Mutations in a minibinder directed at a thioesterase domain-containing protein

The target was a thioesterase domain-containing protein from Gammaproteobacteria.

Target sequence: MKDLMARVAEARRSGDPDALVALIPYARLLGISFSEAGGALEFRLAFREGNVGNPHLPALHGGVIGAFMENAAVLHLLWTQQASRVPKVVDFSIDYLRPGRPETLCAACDVRRQGRRVANVAVQAWQLDEAGERREVASARCHFLLADPEAESAGI

Starting binder sequence: SDAEYLYKQFVLLLLSMLRSASSEEEKESVKELARASFKQHAKYLKELEGDKAEEIVDKVEKEIGSKSPELGELIEEFKETLREQ

Modelled complex:
């Protein structure tokens, strides 16, 4: 079996966000991208007609927004941490605050707690209004189980 | 494995989208999105798991226990795509 986490580490060292996204098939399917500025990550879900996979579906309904925000949290942890395994979601809750427009949806993550075995990540998703100000679309809380290298070895 | 977990999350995403669809047109659009991704995902899963890839697909199907005929159809189509890799 090829080592996925070695590829994640290589993508992180490359400094190319798209290299990491390519390793997560459903993030690539949804058309997720991210960039780093000033030590902060901003994630984007592009709205496109007729280009990425099947961009006519779905226009920003709740399931897509939720999936985007969960994936943003996973990508954030993989990009910023020396994880030994893919973070596994064990709890996800989302508040849908306003309807999404057929425009790029942005998100950012705040790691509220990072232990050896668990991570608590808050995610905010927004779009820009006509004045260029953020208009919050959704807020989520994600709890992840981080793989324990010792438990992985003992599971032989 | 990580590949098994990522595949399971892909299937759960499809199930969520199918359950959120409010019309047969929306369900068909979800199916077309899934199908467009199958070759890439099948190559990905086969590259990571080799001959175990189909075993993983079967295991995840059991774990989810889906009651959606649309998801069942998509999983069978994915297995066919996987065998072509």

All structures and effects on binding described here were predicted by computation rather than measured.

The first variant combined A36K and H41I in the binder's second helix. Due to these mutations, the predicted interaction was reinforced. Ile41 rested against the target's Pro25, as His41 had, while neither Ala36 nor Lys36 made steady contact. A nonpolar side chain may suit the proline ring, but the contacts did not reveal which mutation helped. Both were carried forward.

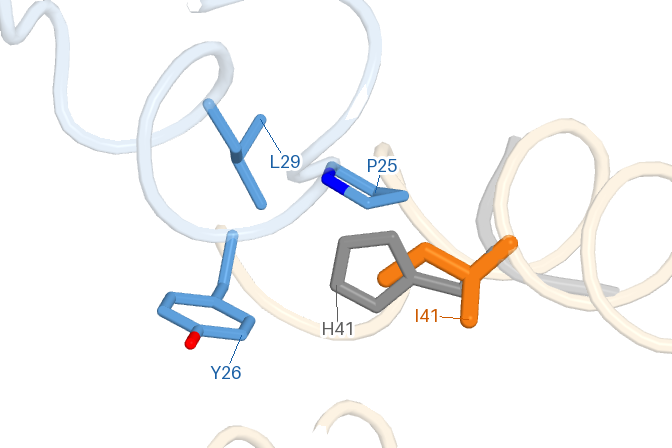
H41I is shown with the old side chain in gray, the new one in orange, and target residues Pro25, Tyr26 and Leu29 in blue. In every panel, a dashed line is a polar contact in that particular model; the text follows the consensus of the predictions, so the two can differ.

For binding to the target, E26D with V30G was predicted to be highly detrimental. In the best design so far, Glu26 lay against the target's Leu57 and Val30 against its Pro58, but the variant could not be placed reliably. Shortening both side chains may have withdrawn support from this target loop, and glycine can also destabilize a helix. Neither mutation was kept.

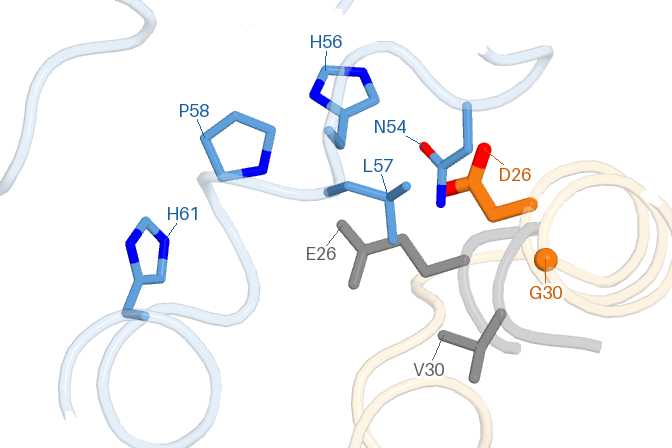
E26D and V30G are shown near target residues His56, Leu57 and Pro58.

The variant with L6F and L48A was predicted to bind far worse and was discarded. Binder Leu6 had contacted target Tyr26 and Val86, and binder Leu48 had met target Leu4. After mutation, no dependable binding arrangement emerged. The phenyl ring may have crowded one hydrophobic contact, or alanine may have left the other unfilled.

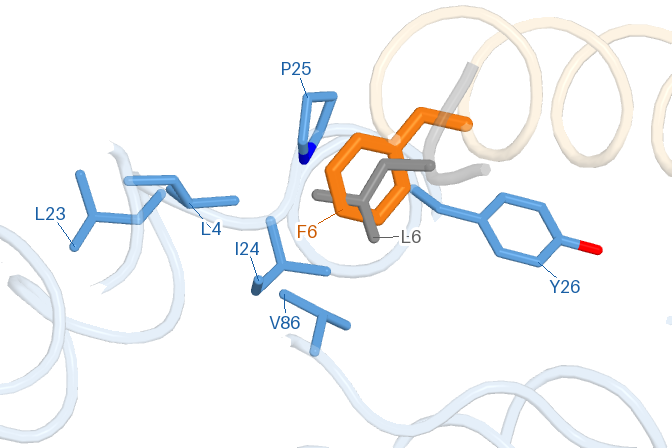
L6F is shown among target residues Ile24, Pro25, Tyr26 and Val86.

With L13G, in the first helix, the modelled interaction was greatly reinforced. Leu13 had pressed against the target's Tyr26 and Leu30, whereas Gly13 only grazed Tyr26. Binder Gln9 also lost contact with Tyr26, but binder Phe10 and Met17 reached target Pro25 and Leu29, respectively. Although glycine usually costs helix stability, removing the bulky leucine may have let its neighbors settle more closely. This became the best design so far.

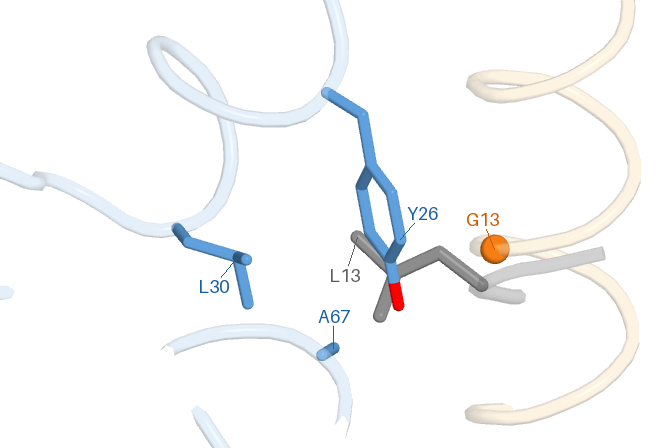
L13G is shown with target residues Tyr26, Leu30 and Ala67.

The pairing of Y5H and E47R was strongly detrimental to predicted binding, leaving the binder's position uncertain. Tyr5 had lain against target Val86 and Lys88 and hydrogen-bonded to the backbone of Val89, while Glu47 had formed a salt bridge with target Arg7. Histidine may be too short for that hydrogen bond, and arginine would bring like charges together. Either could account for the loss, and both were dropped.

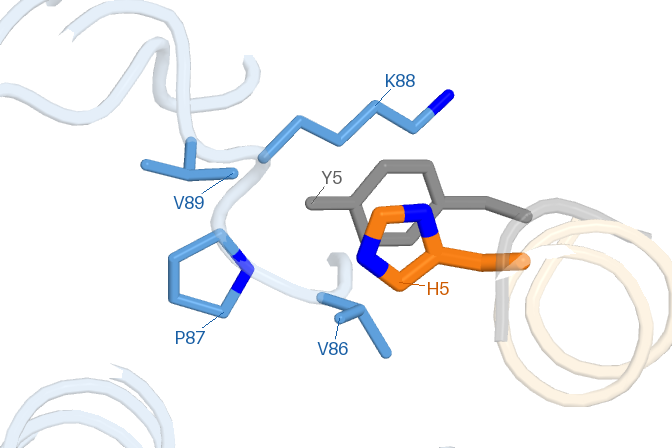
Y5H, overlaid on the earlier design's pose, is shown beside target residues Val86 through Val89.

The variant carrying S37N and Y44Q was predicted to bind the target better. Ser37 had only brushed target Leu29, whereas the longer Asn37 lay against target Arg28 and hydrogen-bonded to it. Gln44 preserved the tyrosine's contact and backbone hydrogen bond with target Leu23 but no longer met Pro25. Elsewhere, binder Leu6 gained target Ile24 and Pro25, and binder Met17 gained target Leu30. Amide side chains seem suited to these polar partners, although the two contributions were not separated. Both mutations entered the best design so far.

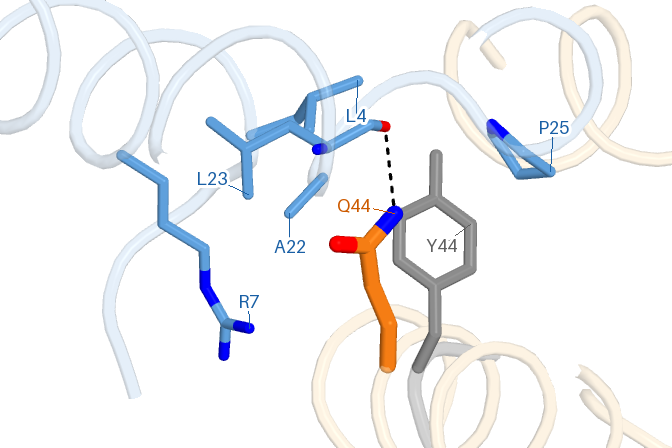
Y44Q is shown with target residues Ala22, Leu23 and Pro25.

Due to L33A and E47P, the computed interaction was severely undermined, and no convincing complex was obtained. Leu33 had covered target Leu29, and Glu47 had touched target Met1 while pairing with Arg7. Alanine offers little hydrophobic surface, and proline both removes the charge and tends to break a helix, so either could have been responsible. The pair was rejected.

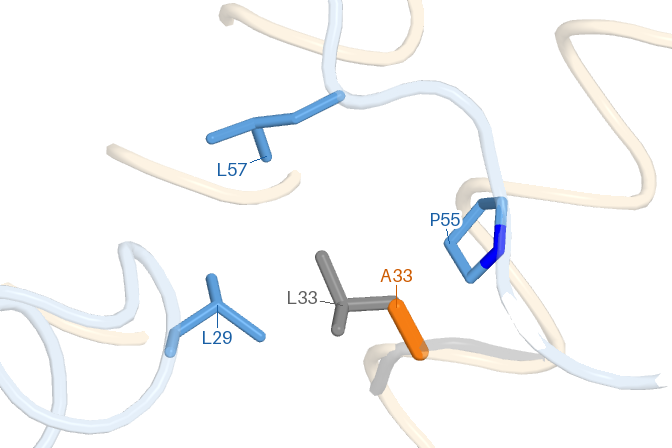
L33A, overlaid on the earlier design's pose, is shown with target residues Leu29, Pro55 and Leu57.

For predicted binding, I41A was essentially neutral. Ala41 scarcely reached target Pro25, on which Ile41 had rested. Binder Gln40 gained a hydrogen bond to the backbone of target Ala22, while binder Asn37 lost its packing against target Arg28. These shifts may have balanced, and a large side chain at position 41 appeared dispensable. Ile41 was retained.

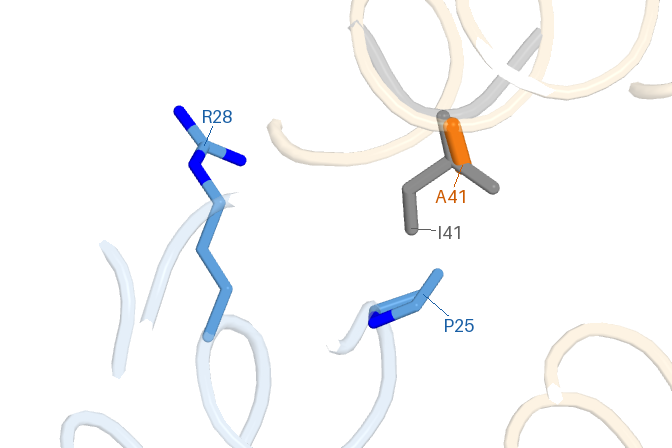
I41A is shown beside target residues Pro25 and Arg28.

The L33W variant was predicted to bind far worse. Trp33 maintained the leucine's contact with target Leu29 and also reached Gly53 and Asn54, so lost contacts did not explain the result. The large indole ring may have fitted poorly beside this target loop, a reminder that touching more of a target need not improve an interface. Leu33 stayed.

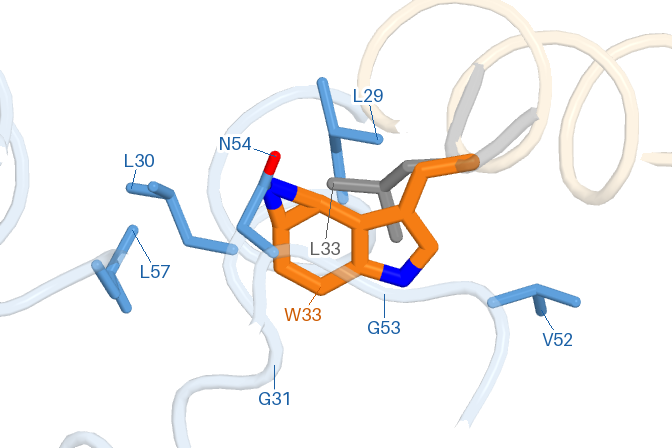
L33W is shown with target residues Leu29, Gly53, Asn54 and Leu57.

As a result of K36Q, the predicted interaction was weakened. Lys36 had made only glancing contact with target Gly53, and Gln36 had no steady partner. So small a difference in contacts explained little, although the lysine's charge or length may have mattered. Lys36 was kept.

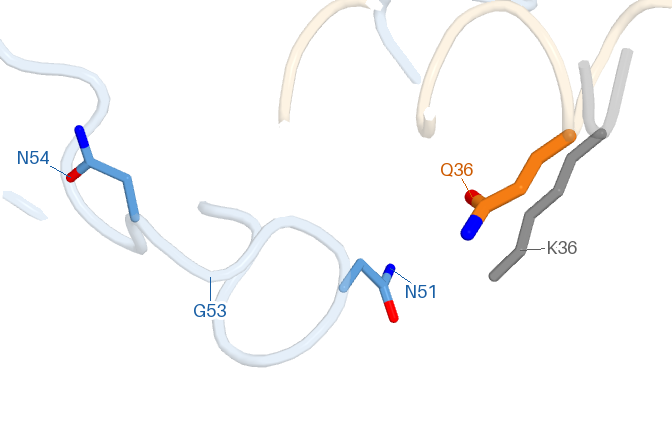
K36Q is shown near target residues Asn51, Gly53 and Asn54.

Q40E was about neutral for modelled binding. Glu40 still lay against target Arg28, but the hydrogen bonds to that arginine from binder positions 40 and 37 disappeared, while binder Ile41 came into contact with it. An acid beside an arginine might have formed a salt bridge, yet none appeared. The best design so far retained Gln40.

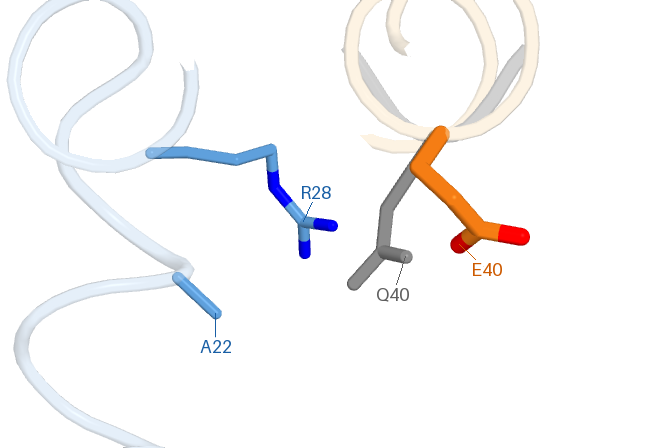
Q40E is shown with target residues Ala22 and Arg28.

The variant with L33D and K36R was expected to bind much worse, and it had no well-defined position on the target. Leu33 had sat against target Leu29, and Lys36 had skimmed target Gly53. Because arginine preserves the positive charge, placing aspartate against a hydrophobic side chain seemed the likelier cause, though neither mutation was tested alone. Both were set aside.

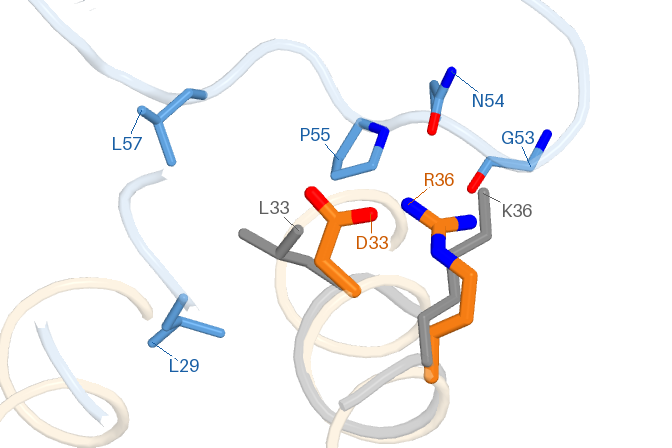
L33D and K36R, overlaid on the earlier design's pose, are shown with target residues Leu29, Gly53 and Leu57.

Owing to L6I and L14S, the predicted interaction was greatly undermined, and the binder could not be positioned with confidence. Leu6 had nestled against target Ile24, Pro25 and Val86, and Leu14 against target Leu29. Isoleucine branches closer to the backbone and may have fitted the first site poorly, while the small, polar serine would offer little to the second. Neither was adopted.

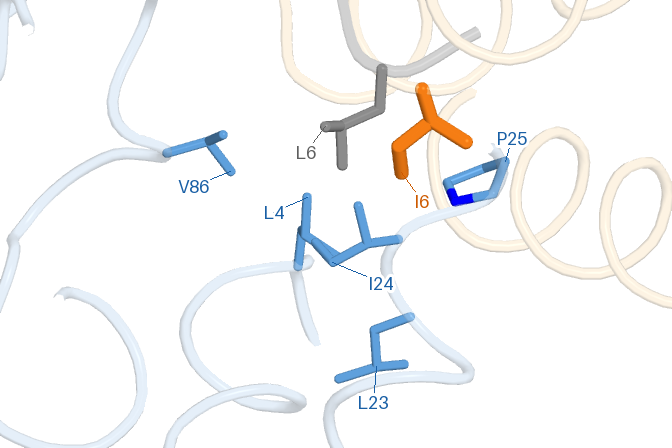
L6I, overlaid on the earlier design's pose, is shown among target residues Ile24, Pro25 and Val86.

The V30M variant was predicted to bind about as well as the best design so far. By this stage Val30 had no steady target contact, and Met30 made none either. Binder Phe10 and Met17 gained contact with target Tyr26, which also hydrogen-bonded to the backbone of binder Gly13. In exchange, binder Leu14, Met17 and Asn37 lost their packing against target Leu29, Leu30 and Arg28, respectively. The gains and losses apparently cancelled, and Val30 remained.

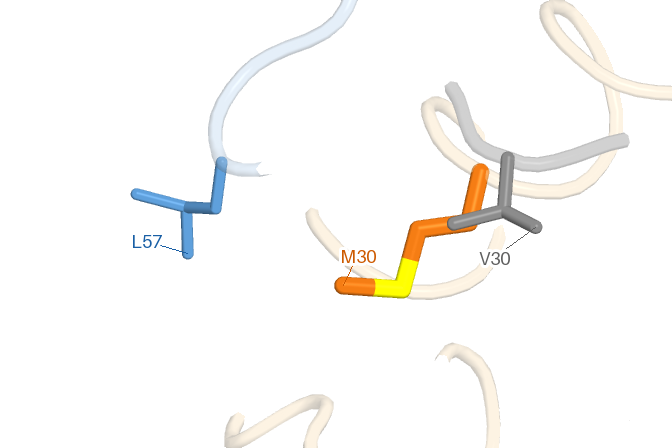
V30M is shown with target residue Leu57.

For binding to the target, K36E with Q44D was computed to be detrimental. Glu36 lacked even the lysine's light touch on target Gly53. Asp44 lost the glutamine's packing and backbone hydrogen bond with target Leu23 and only grazed Arg7 and Ala22. Binder Met17 also parted from target Leu30, and binder Gln40 lost its hydrogen bond to target Arg28. Aspartate was perhaps too short, but the loss of Lys36, already unfavorable in K36Q, may also have contributed. The variant was not kept.

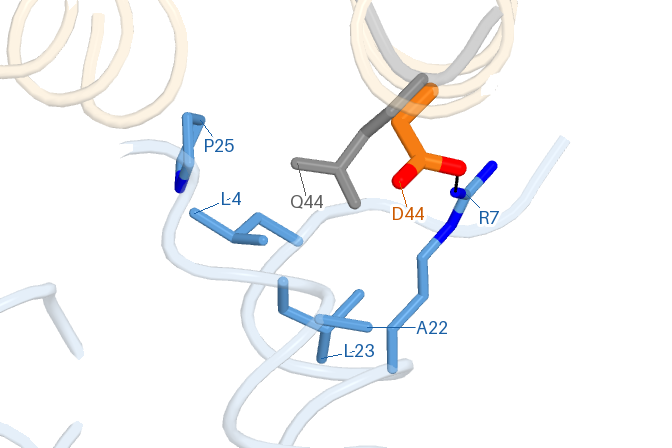
Q44D is shown with target residues Arg7, Ala22 and Leu23.

The best design overall carried L13G, A36K, S37N, H41I and Y44Q. It was predicted to bind far better than the starting design, and its interface was modelled with confidence.

Final binder sequence: SDAEYLYKQFVLGLLSMLRSASSEEEKESVKELARKNFKQIAKQLKELEGDKAEEIVDKVEKEIGSKSPELGELIEEFKETLREQ

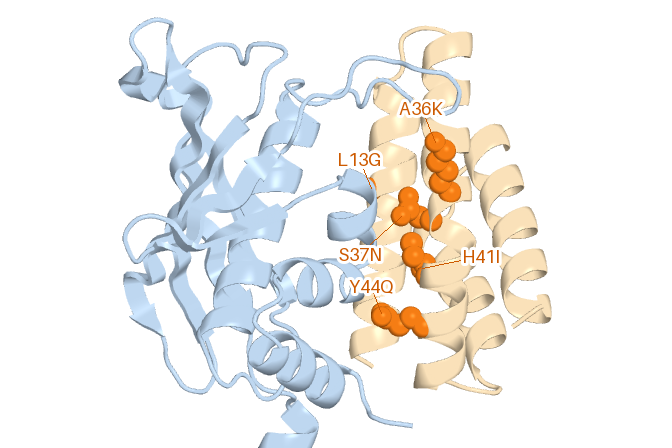
The final complex is shown with the target in pale blue, the binder in pale orange, and the side chains that differ from the start as orange spheres.

Taken together, the predictions favored a hydrophobic binder face over the target's Ile24, Pro25, Leu29 and Leu30, supplied by Leu6, Phe10, Leu14, Met17 and Leu33. They strongly preferred glycine to leucine at binder position 13, the only gain traced to a single mutation. Position 41 accepted either isoleucine or alanine, and position 30 either valine or methionine.

Around this face, the favored binder used polar side chains with enough reach. Its Asp2 and Glu47 formed salt bridges with target Arg85 and Arg7, its Tyr5 and Gln44 hydrogen-bonded to the target backbone at Val89 and Leu23, and its Asn37 and Gln40 engaged target Arg28, although glutamate served about as well at position 40. Binder Leu48 added packing near the target's amino terminus, and lysine was preferred at position 36 despite making little contact.

The predictions argued most directly against tryptophan at binder position 33 and glutamine at 36. Less certainly, because the mutations came in pairs, they disfavored a small or charged residue at 33, a different shape at 6, shorter side chains at 5, 14, 26, 30 and 48, aspartate at 44, and replacement of the glutamate at 47 that faced the target's Arg7.